# Mutating a nanobody against a bacterial DUF503 protein

A tyrosine sits beside an aspartate on one strand of the target, a bacterial DUF503 domain-containing protein. The site around it takes in neighbouring strands, loops and part of a helix, and the binder is a 115-residue nanobody. All structures and binding effects here are a prediction model's presumably reasonable estimates, and none is measured.

Target sequence: MIVGIMTVELYISGATTLKEKRRVLKSIIDRIRSKYNVSISEVDNQDLWQRATLGVAAVSNETSHVSRMLDTVIRTIENNGEADLVDYSIEIL

Starting nanobody: QVQLVESGGALVQPGGSLRLSCAASGFTFDYSLQRWYRQAPGKEREWVAGMGISGGKTSYEDSVKGRFTISRDDARNTVYLQMNSLKPEDTAVYYCNVRSWGKYWGQGTQVTVSS

Predicted structure:
């Protein structure tokens, strides 16, 4: 069993309230959940208006499959356009 | 070995412009994030601008949006930060950073904005 985890750091330009941030995050999270078999949620910086940290987890029998899935997820997040991708990291457990 | 070398930091007057360069060796920018960070004395390092995984997609922290432009020259394996309308609060050491599966930092270049 191969488990991959990904941390995603986002910047939400122009957000002035937590409500605006949460709307953007919900849109991103819902899109990822509809397209990919991954677990995704906000895992840090919940109290910041313009920063968000998302956690993503994927499981497979093959490292290459986990890696491709997480790479695809991060590209989908970048192409969304509602938030700016500041950083990401991937770890295979 | 991956190396990032920043250059172009200087003392400039408020309202002035500078272009920072980050020359990379030991890898290409394909499928990576290229970012500029800055650190003022006594402050934590902060993200300023980035170029996305797909190349060409750019992003900026709100305080520099419209004044700073990140760009990339693949032939020279170099990332740039064009800084216009500089303010005293832009004074910092500026760091180039690349994220792929690894994370790589340059040594920094000092920018000082003062009359």
């Amino acid at each position: 069993m191969i488990v991959g985890i990904m941390t995603v750091e986002l910047y939400i330009s122009g957000a002035t309230t937590l409500k605006e941030k949460r709307r953007v995050l919900k849109s991103i999270i819902d899109r990822i959940r509809s397209k990919y078999n991954v677990s995704i949620s906000e895992v840090d910086n919940q109290d910041l208006w313009q920063r968000a940290t998302l956690g993503v987890a994927a499981v497979s029998n093959e490292t290459s499959h986990v890696s491709r899935m997480l790479d695809t997820v991060i590209r989908t997040i970048e192409n969304n356009g509602e938030a700016d991708l500041v950083d990401y990291s991937i770890e295979i457990l | 070995q991956v190396q990032l070398v920043e250059s172009g930091g200087a003392l400039v007057q408020p309202g002035g412009s500078l272009r920072l360069s980050c020359a990379a060796s030991g890898f290409t920018f394909d499928y990576s994030l290229q970012r500029w960070y800055r650190q003022a004395p006594g402050k934590e390092r902060e993200w300023v601008a980035g170029m996305g995984i797909s190349g060409g997609k750019t992003s900026y922290e709100d305080s520099v949006k419209g004044r700073f432009t990140i760009s990339r020259d693949d032939a020279r394996n170099t990332v740039y930060l064009q800084m216009n309308s500089l303010k005293p609060e832009d004074t910092a050491v500026y760091y180039c950073n690349v994220r792929s599966w690894g994370k790589y930092w340059g040594q920094g270049t000092q920018v000082t904005v003062s009359s």

Residues are numbered sequentially along each chain, without an antibody numbering scheme. At the start, binder R35, R99 and K103 form salt bridges with target D87, while binder L33 and I53 rest against target Y88. Binder S54 hydrogen-bonds to E78 on the target helix, and the nanobody framework meets the target around Y11. Each candidate is built on the baseline, the best design so far, and compared with it.

## Candidate 1

Q: Do R35K in CDR1 and S59G in CDR2 hurt binding?

A: No, together they are predicted to help greatly, and this becomes the baseline. Lysine keeps arginine's salt bridge to target D87 and its hydrogen bond to the backbone of target V86. Glycine gives up most of serine's contact with target D84, which gains a salt bridge to binder K57, while a few contacts elsewhere disappear. The shorter cation may fit better, or glycine may make room for K57, but neither mutation is tested alone.

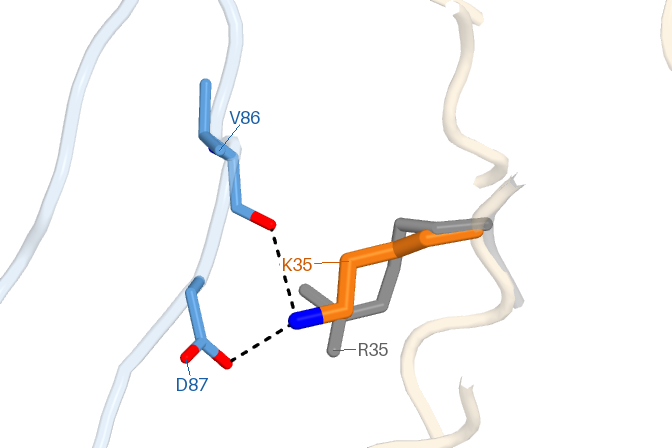
R35K beside target V86 and D87, with the old side chain gray, the new one orange and target residues blue. Only one of the repeated predictions is pictured each time, with dashes for its possible hydrogen bonds; the text goes by what most predictions agree on, which may be fewer bonds.

## Candidate 2

Q: Which binds more tightly, the baseline or a variant with K35R and the CDR3 mutation W101L?

A: The baseline, by a wide predicted margin. Arginine makes the same bonds to target V86 and D87 as lysine, and neither residue at binder position 101 has a steady target contact. Binder S54 loses its backbone hydrogen bond to target E78, but the contacts otherwise do little to explain so large a drop.

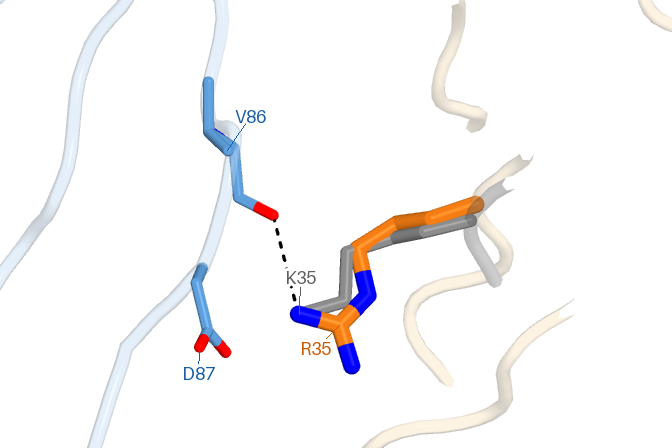
K35R with target V86 and D87.

## Candidate 3

Q: If S54G and T58S, both in CDR2, were the only differences from the baseline, would binding stay the same?

A: No, it is expected to fall sharply. Binder S54 holds target E78 through both backbone and side-chain hydrogen bonds, and glycine keeps neither. Binder I53 and K57 also lose some packing, while position 58 only grazes target D84 either way. A hydroxyl is a good partner for a carboxylate, so losing it at position 54 is the likelier cause.

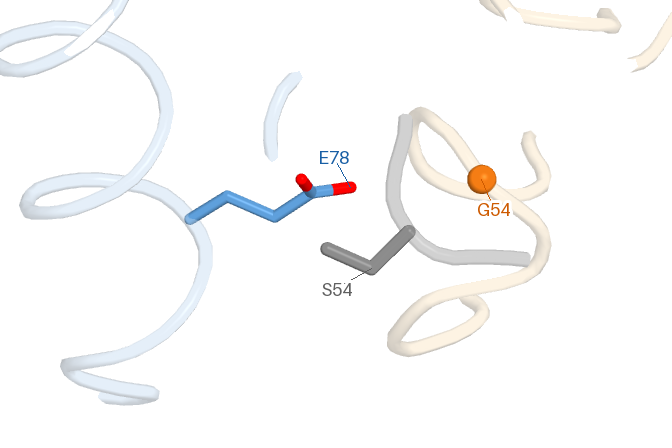
S54G with target E78.

## Candidate 4

Q: How does a variant with I53L in CDR2 and S100P in CDR3 bind compared with the baseline?

A: It is predicted to bind more weakly. Leucine retains isoleucine's packing against target I74, L85 and Y88 and adds packing against E78. Proline, like serine, hardly reaches target Y88. Binder K35, however, loses its hydrogen bond to the target V86 backbone, suggesting that one or both mutations shift how the nanobody sits.

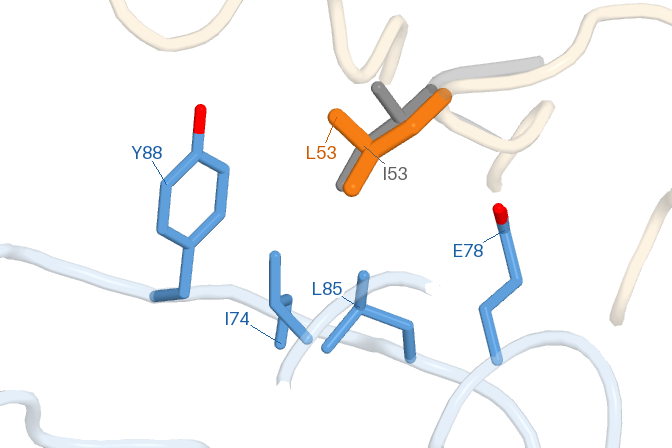
I53L among target I74, E78, L85 and Y88.

## Candidate 5

Q: Do K35Y and the CDR2 mutation K57V hurt binding?

A: Yes, predicted binding suffers badly. In the baseline, binder K35 pairs with target D87 and binder K57 with target D84. The model cannot place the variant reliably, so its contacts are unknown. Removing two positive charges that face an acidic strand is a plausible cause.

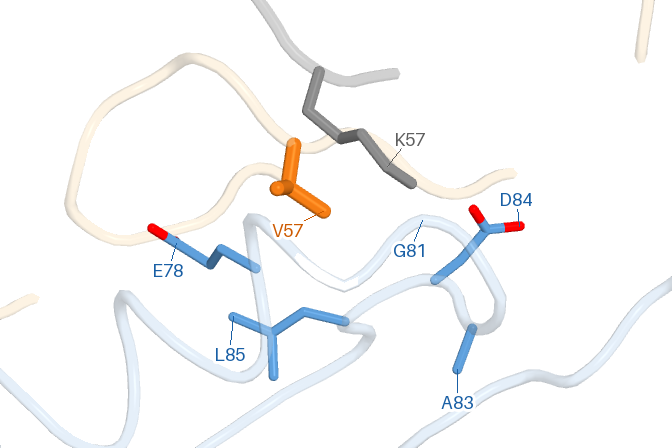
K57V near target E78, D84 and L85.

## Candidate 6

Q: Compare the I53K, K57N variant with the baseline: which binds more tightly?

A: The baseline is predicted to bind far more tightly. No dependable arrangement of the complex emerges for the variant, leaving only the old contacts to reason from. I53K brings a charge to a position facing the hydrophobic target residues I74, L85 and Y88, and K57N removes the charge paired with target D84. Either could be costly.

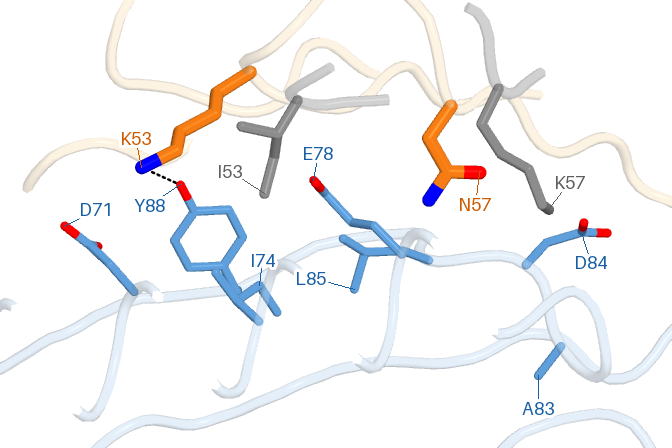
I53K and K57N near target I74, E78, D84, L85 and Y88.

## Candidate 7

Q: If K103S in CDR3 were the only difference from the baseline, would binding remain the same?

A: No, it is predicted to increase, and K103S joins the baseline. Although binder K103 pairs with target D87 in the starting design, it has no lasting target contact by this stage, and serine has none either. Direct contacts do not explain the gain.

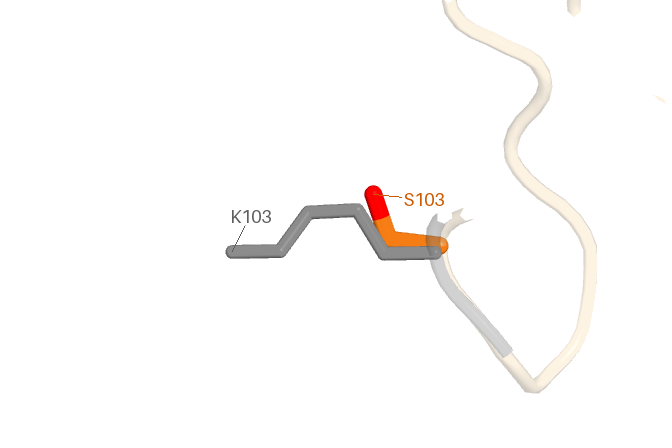
K103S, with no target residue close enough to be drawn.

## Candidate 8

Q: How does the CDR1 variant Q34M bind relative to the baseline?

A: Its computed binding is about the same, and the mutation is not kept. Neither glutamine nor methionine makes steady contact with the target. Although binder L33 and K35 are both in the interface, the side chain between them probably points away from it.

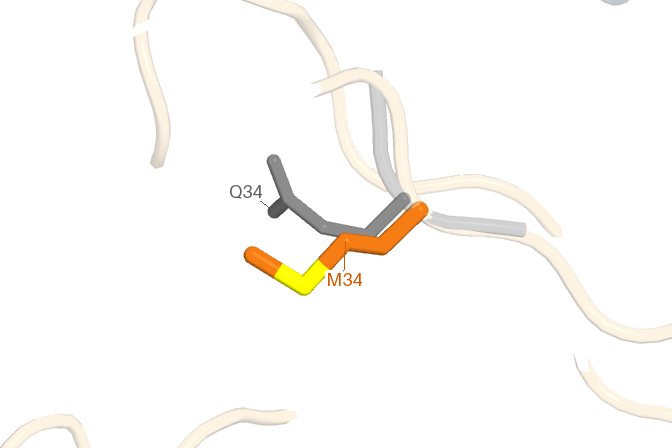
Q34M, with no target residue near enough to show.

## Candidate 9

Q: Do K57N and G59Y hurt binding?

A: Yes, the predicted loss is large. Binder K57 only brushes the target in the current baseline, as does its replacement. Tyrosine at binder position 59 adds a hydrogen bond to target E78 and packs against target E78, D84 and L85, so the contacts alone would suggest a gain. The ring may crowd this spot, or the lysine's charge may matter even at a distance.

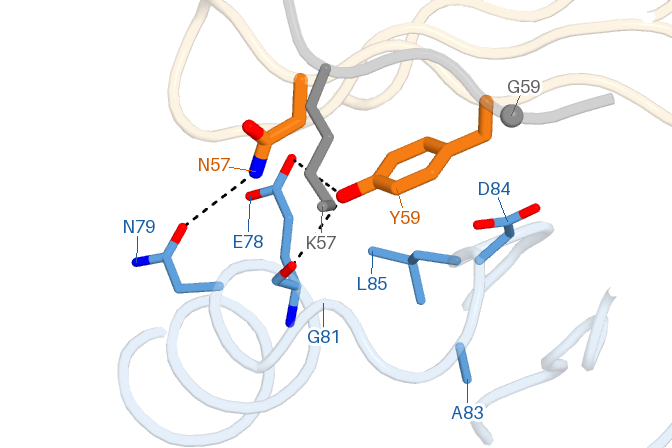
K57N and G59Y near target E78, N79, D84 and L85.

## Candidate 10

Q: Which binds the target more tightly, the I53H variant or the baseline?

A: Neither; they look equivalent in the prediction, so isoleucine stays. Histidine gives up packing against target I74 and L85, but lies against target R75 and hydrogen-bonds through its side chain to target E78 and Y88. These polar contacts seem to make up for the lost hydrophobic ones.

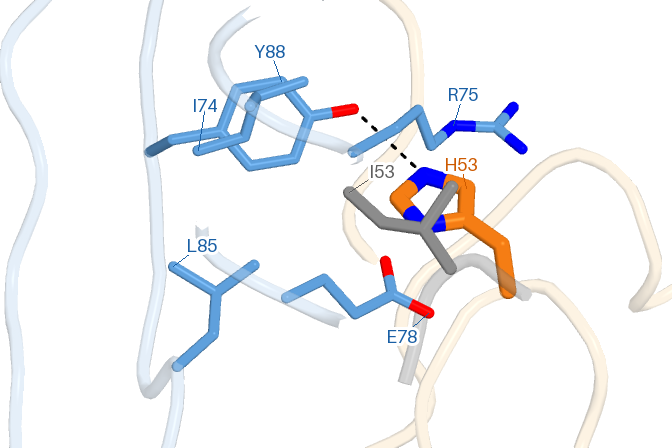
I53H among target I74, R75, E78, L85 and Y88.

## Candidate 11

Q: With L33F in CDR1 and I53V as the only changes, would binding remain the same?

A: No, modelled binding drops steeply, and the variant has no trustworthy placement on the target. In the baseline, binder L33 and I53 both press against target L85 and Y88. Enlarging one while shrinking the other may spoil their shared fit, though their effects cannot be separated.

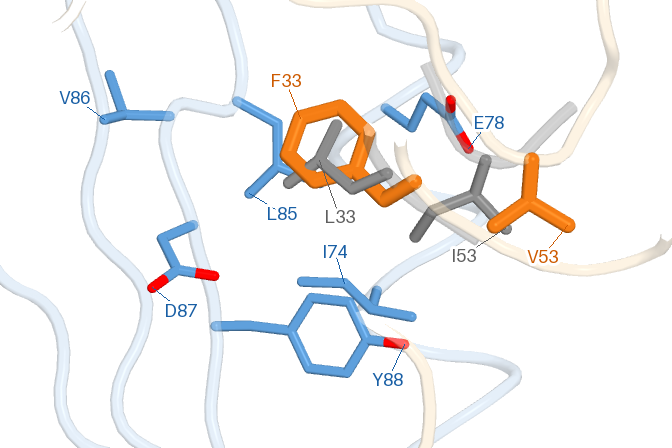
L33F and I53V with target I74, E78 and L85 through Y88.

## Candidate 12

Q: How does the CDR3 variant R99K bind compared with the baseline?

A: It is expected to bind more weakly. Lysine keeps the hydrogen bond to the target Y88 backbone and the packing against target Y88 and S89, but loses the salt bridge to target D87. Arginine's longer side chain and broad guanidinium group can apparently serve both partners at once, which lysine's single amino group does not manage.

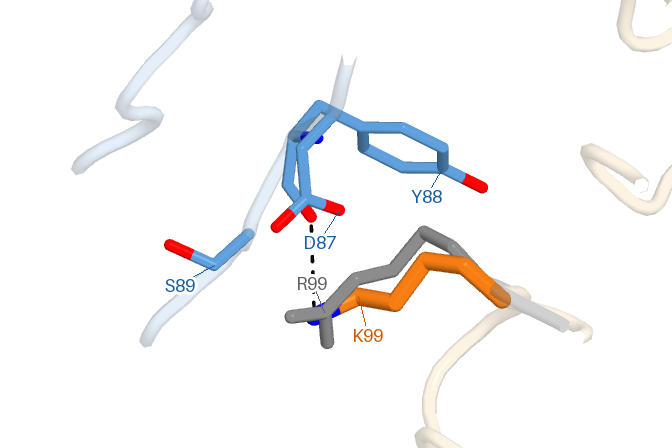
R99K beside target D87, Y88 and S89.

## Candidate 13

Q: Does R99W hurt binding?

A: Yes, it is predicted to hurt severely. Tryptophan lies against target Y88, S89 and I90 but forms neither the D87 salt bridge nor the bond to the Y88 backbone. Binder K35 also loses its hydrogen bond to target V86. Aromatic packing and a new bond from binder S54 to target R75 seem a poor exchange for these polar links along the strand.

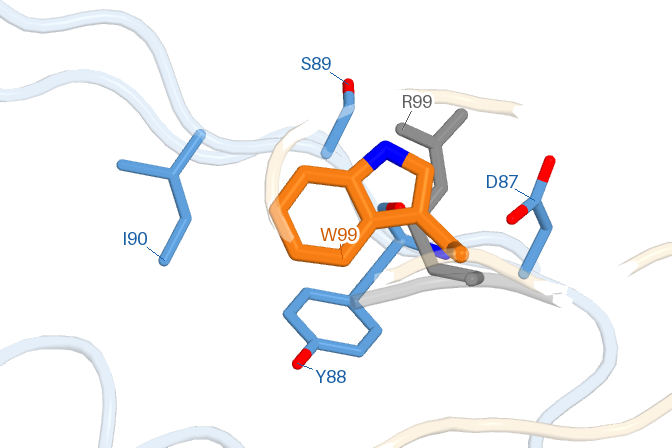
R99W beside target D87, Y88, S89 and I90.

## Candidate 14

Q: Compare the L33F, S54T variant with the baseline: which binds more tightly?

A: The baseline, and the computed gap is large. Phenylalanine reaches target V86 but loses leucine's contact with target Y88. Threonine keeps a hydroxyl yet loses both hydrogen bonds to target E78, perhaps because its extra methyl group disturbs their geometry. Binder I53 and R99 also shed some packing. Both mutations may contribute.

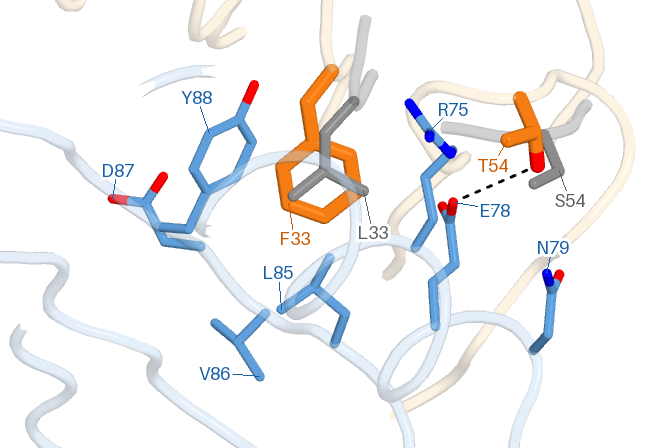
L33F and S54T near target R75, E78, N79 and L85 through Y88.

## Candidate 15

Q: If Y31G in CDR1 and W101L were the only differences from the baseline, would binding stay the same?

A: No, it is predicted to increase, and both mutations enter the baseline. Binder Y31 rests against target R75, which glycine scarcely reaches. Binder W101 by now contacts target S67 and I90, whereas leucine has no steady partner. Lost contacts do not explain a gain, though removing bulky rings at the rim might let the central residues settle better.

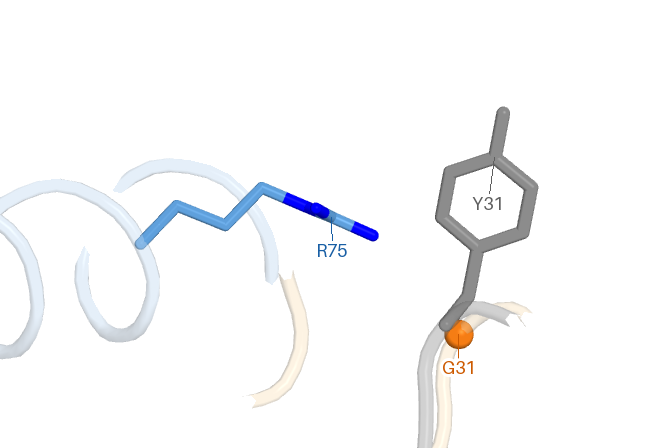
Y31G with target R75.

## Candidate 16

Q: How does a variant with G31Y and K35R bind relative to the baseline?

A: Its predicted binding is much weaker. Tyrosine regains its contact with target R75, and arginine keeps the bonds to target V86 and D87 while adding packing against D87. Binder I53 loses its packing against target E78. Together with candidates 1 and 2, this suggests that lysine fits binder position 35 better than arginine, although each comparison includes a second mutation.

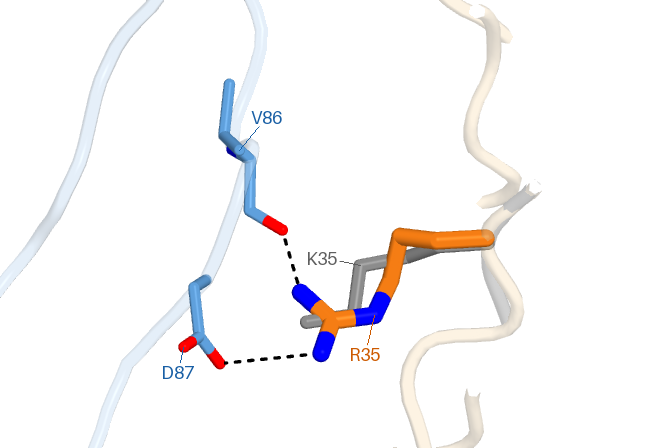
K35R next to target V86 and D87.

## Candidate 17

Q: Does G59P hurt binding?

A: No, modelled binding is essentially unchanged, and glycine stays. Proline packs against target D84, which glycine only skims, and binder K57 gains a hydrogen bond to the target E78 backbone. There appears to be room for a compact ring, but the added contacts bring no clear benefit.

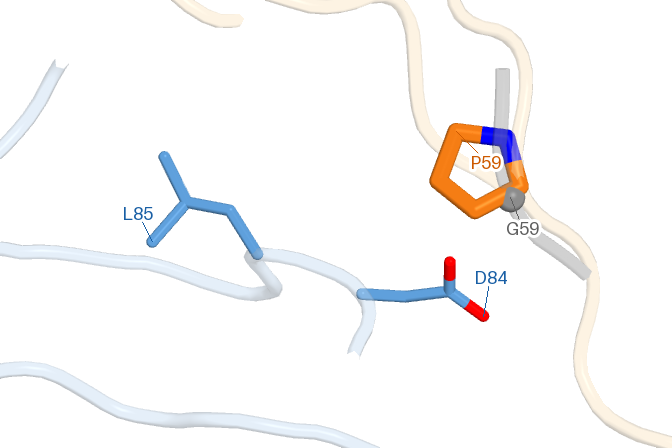
G59P beside target D84 and L85.

## Candidate 18

Q: Which binds more tightly, the baseline or a variant with K35Y and S54N?

A: The prediction strongly favors the baseline. The variant's position on the target is too uncertain to yield contacts. Tyrosine cannot replace the salt bridge from binder K35 to target D87, and asparagine may not reproduce serine's bonds to target E78. Candidate 5 shares K35Y and the same uncertainty, which casts suspicion on that mutation without isolating it.

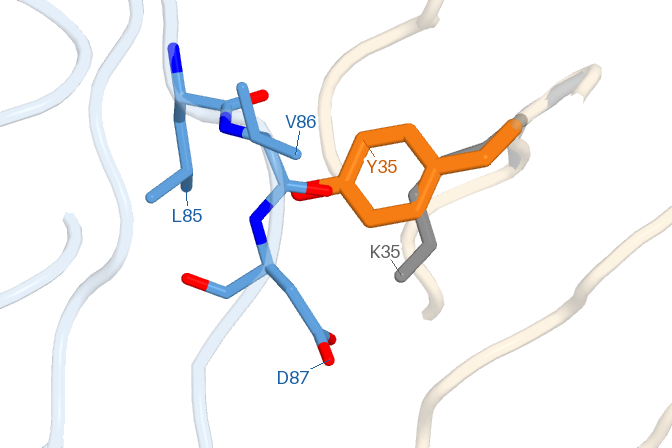
K35Y near target L85, V86 and D87, with the variant laid onto the earlier design's pose.

## Candidate 19

Q: If R99K and S100L were the only changes, would binding remain the same?

A: No, it is expected to decrease. Lysine again keeps the hydrogen bond to the target Y88 backbone but misses target D87. Leucine at binder position 100 hardly meets the target, and binder L33 loses contact with target Y88. Since R99K alone lowers predicted binding in candidate 12, it probably accounts for much of this loss.

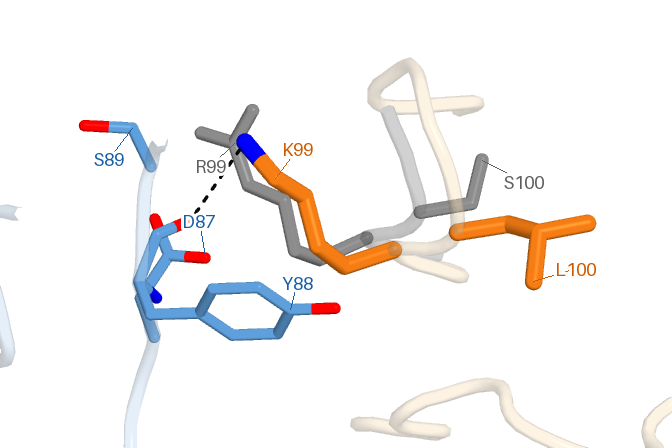
R99K and S100L with target D87, Y88 and S89.

## What this target wants from a binder

The best design is candidate 15, which carries Y31G, R35K, S59G, W101L and K103S. It is predicted to bind far better than the starting nanobody, and its interface is modelled with confidence.

Final nanobody: QVQLVESGGALVQPGGSLRLSCAASGFTFDGSLQKWYRQAPGKEREWVAGMGISGGKTGYEDSVKGRFTISRDDARNTVYLQMNSLKPEDTAVYYCNVRSLGSYWGQGTQVTVSS

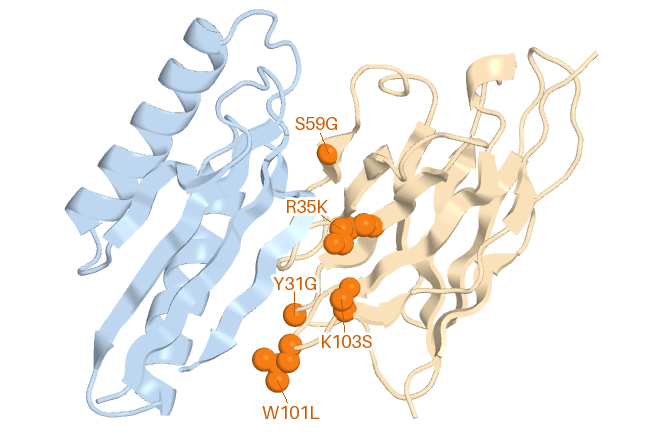
The whole final complex, with the target pale blue, the binder pale orange and the side chains that differ from the start as orange spheres.

The predictions favor two positive side chains that each pair with target D87 while hydrogen-bonding to the adjacent backbone. Arginine is preferred at binder position 99 and, on less direct evidence, lysine at 35. Beside them, binder L33 and I53 cover the hydrophobic patch around target L85 and Y88, with histidine an even trade at 53. Serine at binder position 54 supplies the hydrogen bonds to target E78. Binder framework residues W47, E61, D62 and K65 engage the region around target Y11 and S13, but their preferences are untested.

Outside this core, the predictions favor modest side chains in the binder: glycine or proline at 59, serine at 103, and glycine at 31 together with leucine at 101. They argue against lysine or tryptophan at 99. From paired mutations only, they also caution against aromatic rings at 33, 35 or 59, lysine at 53, and replacing S54 or K57.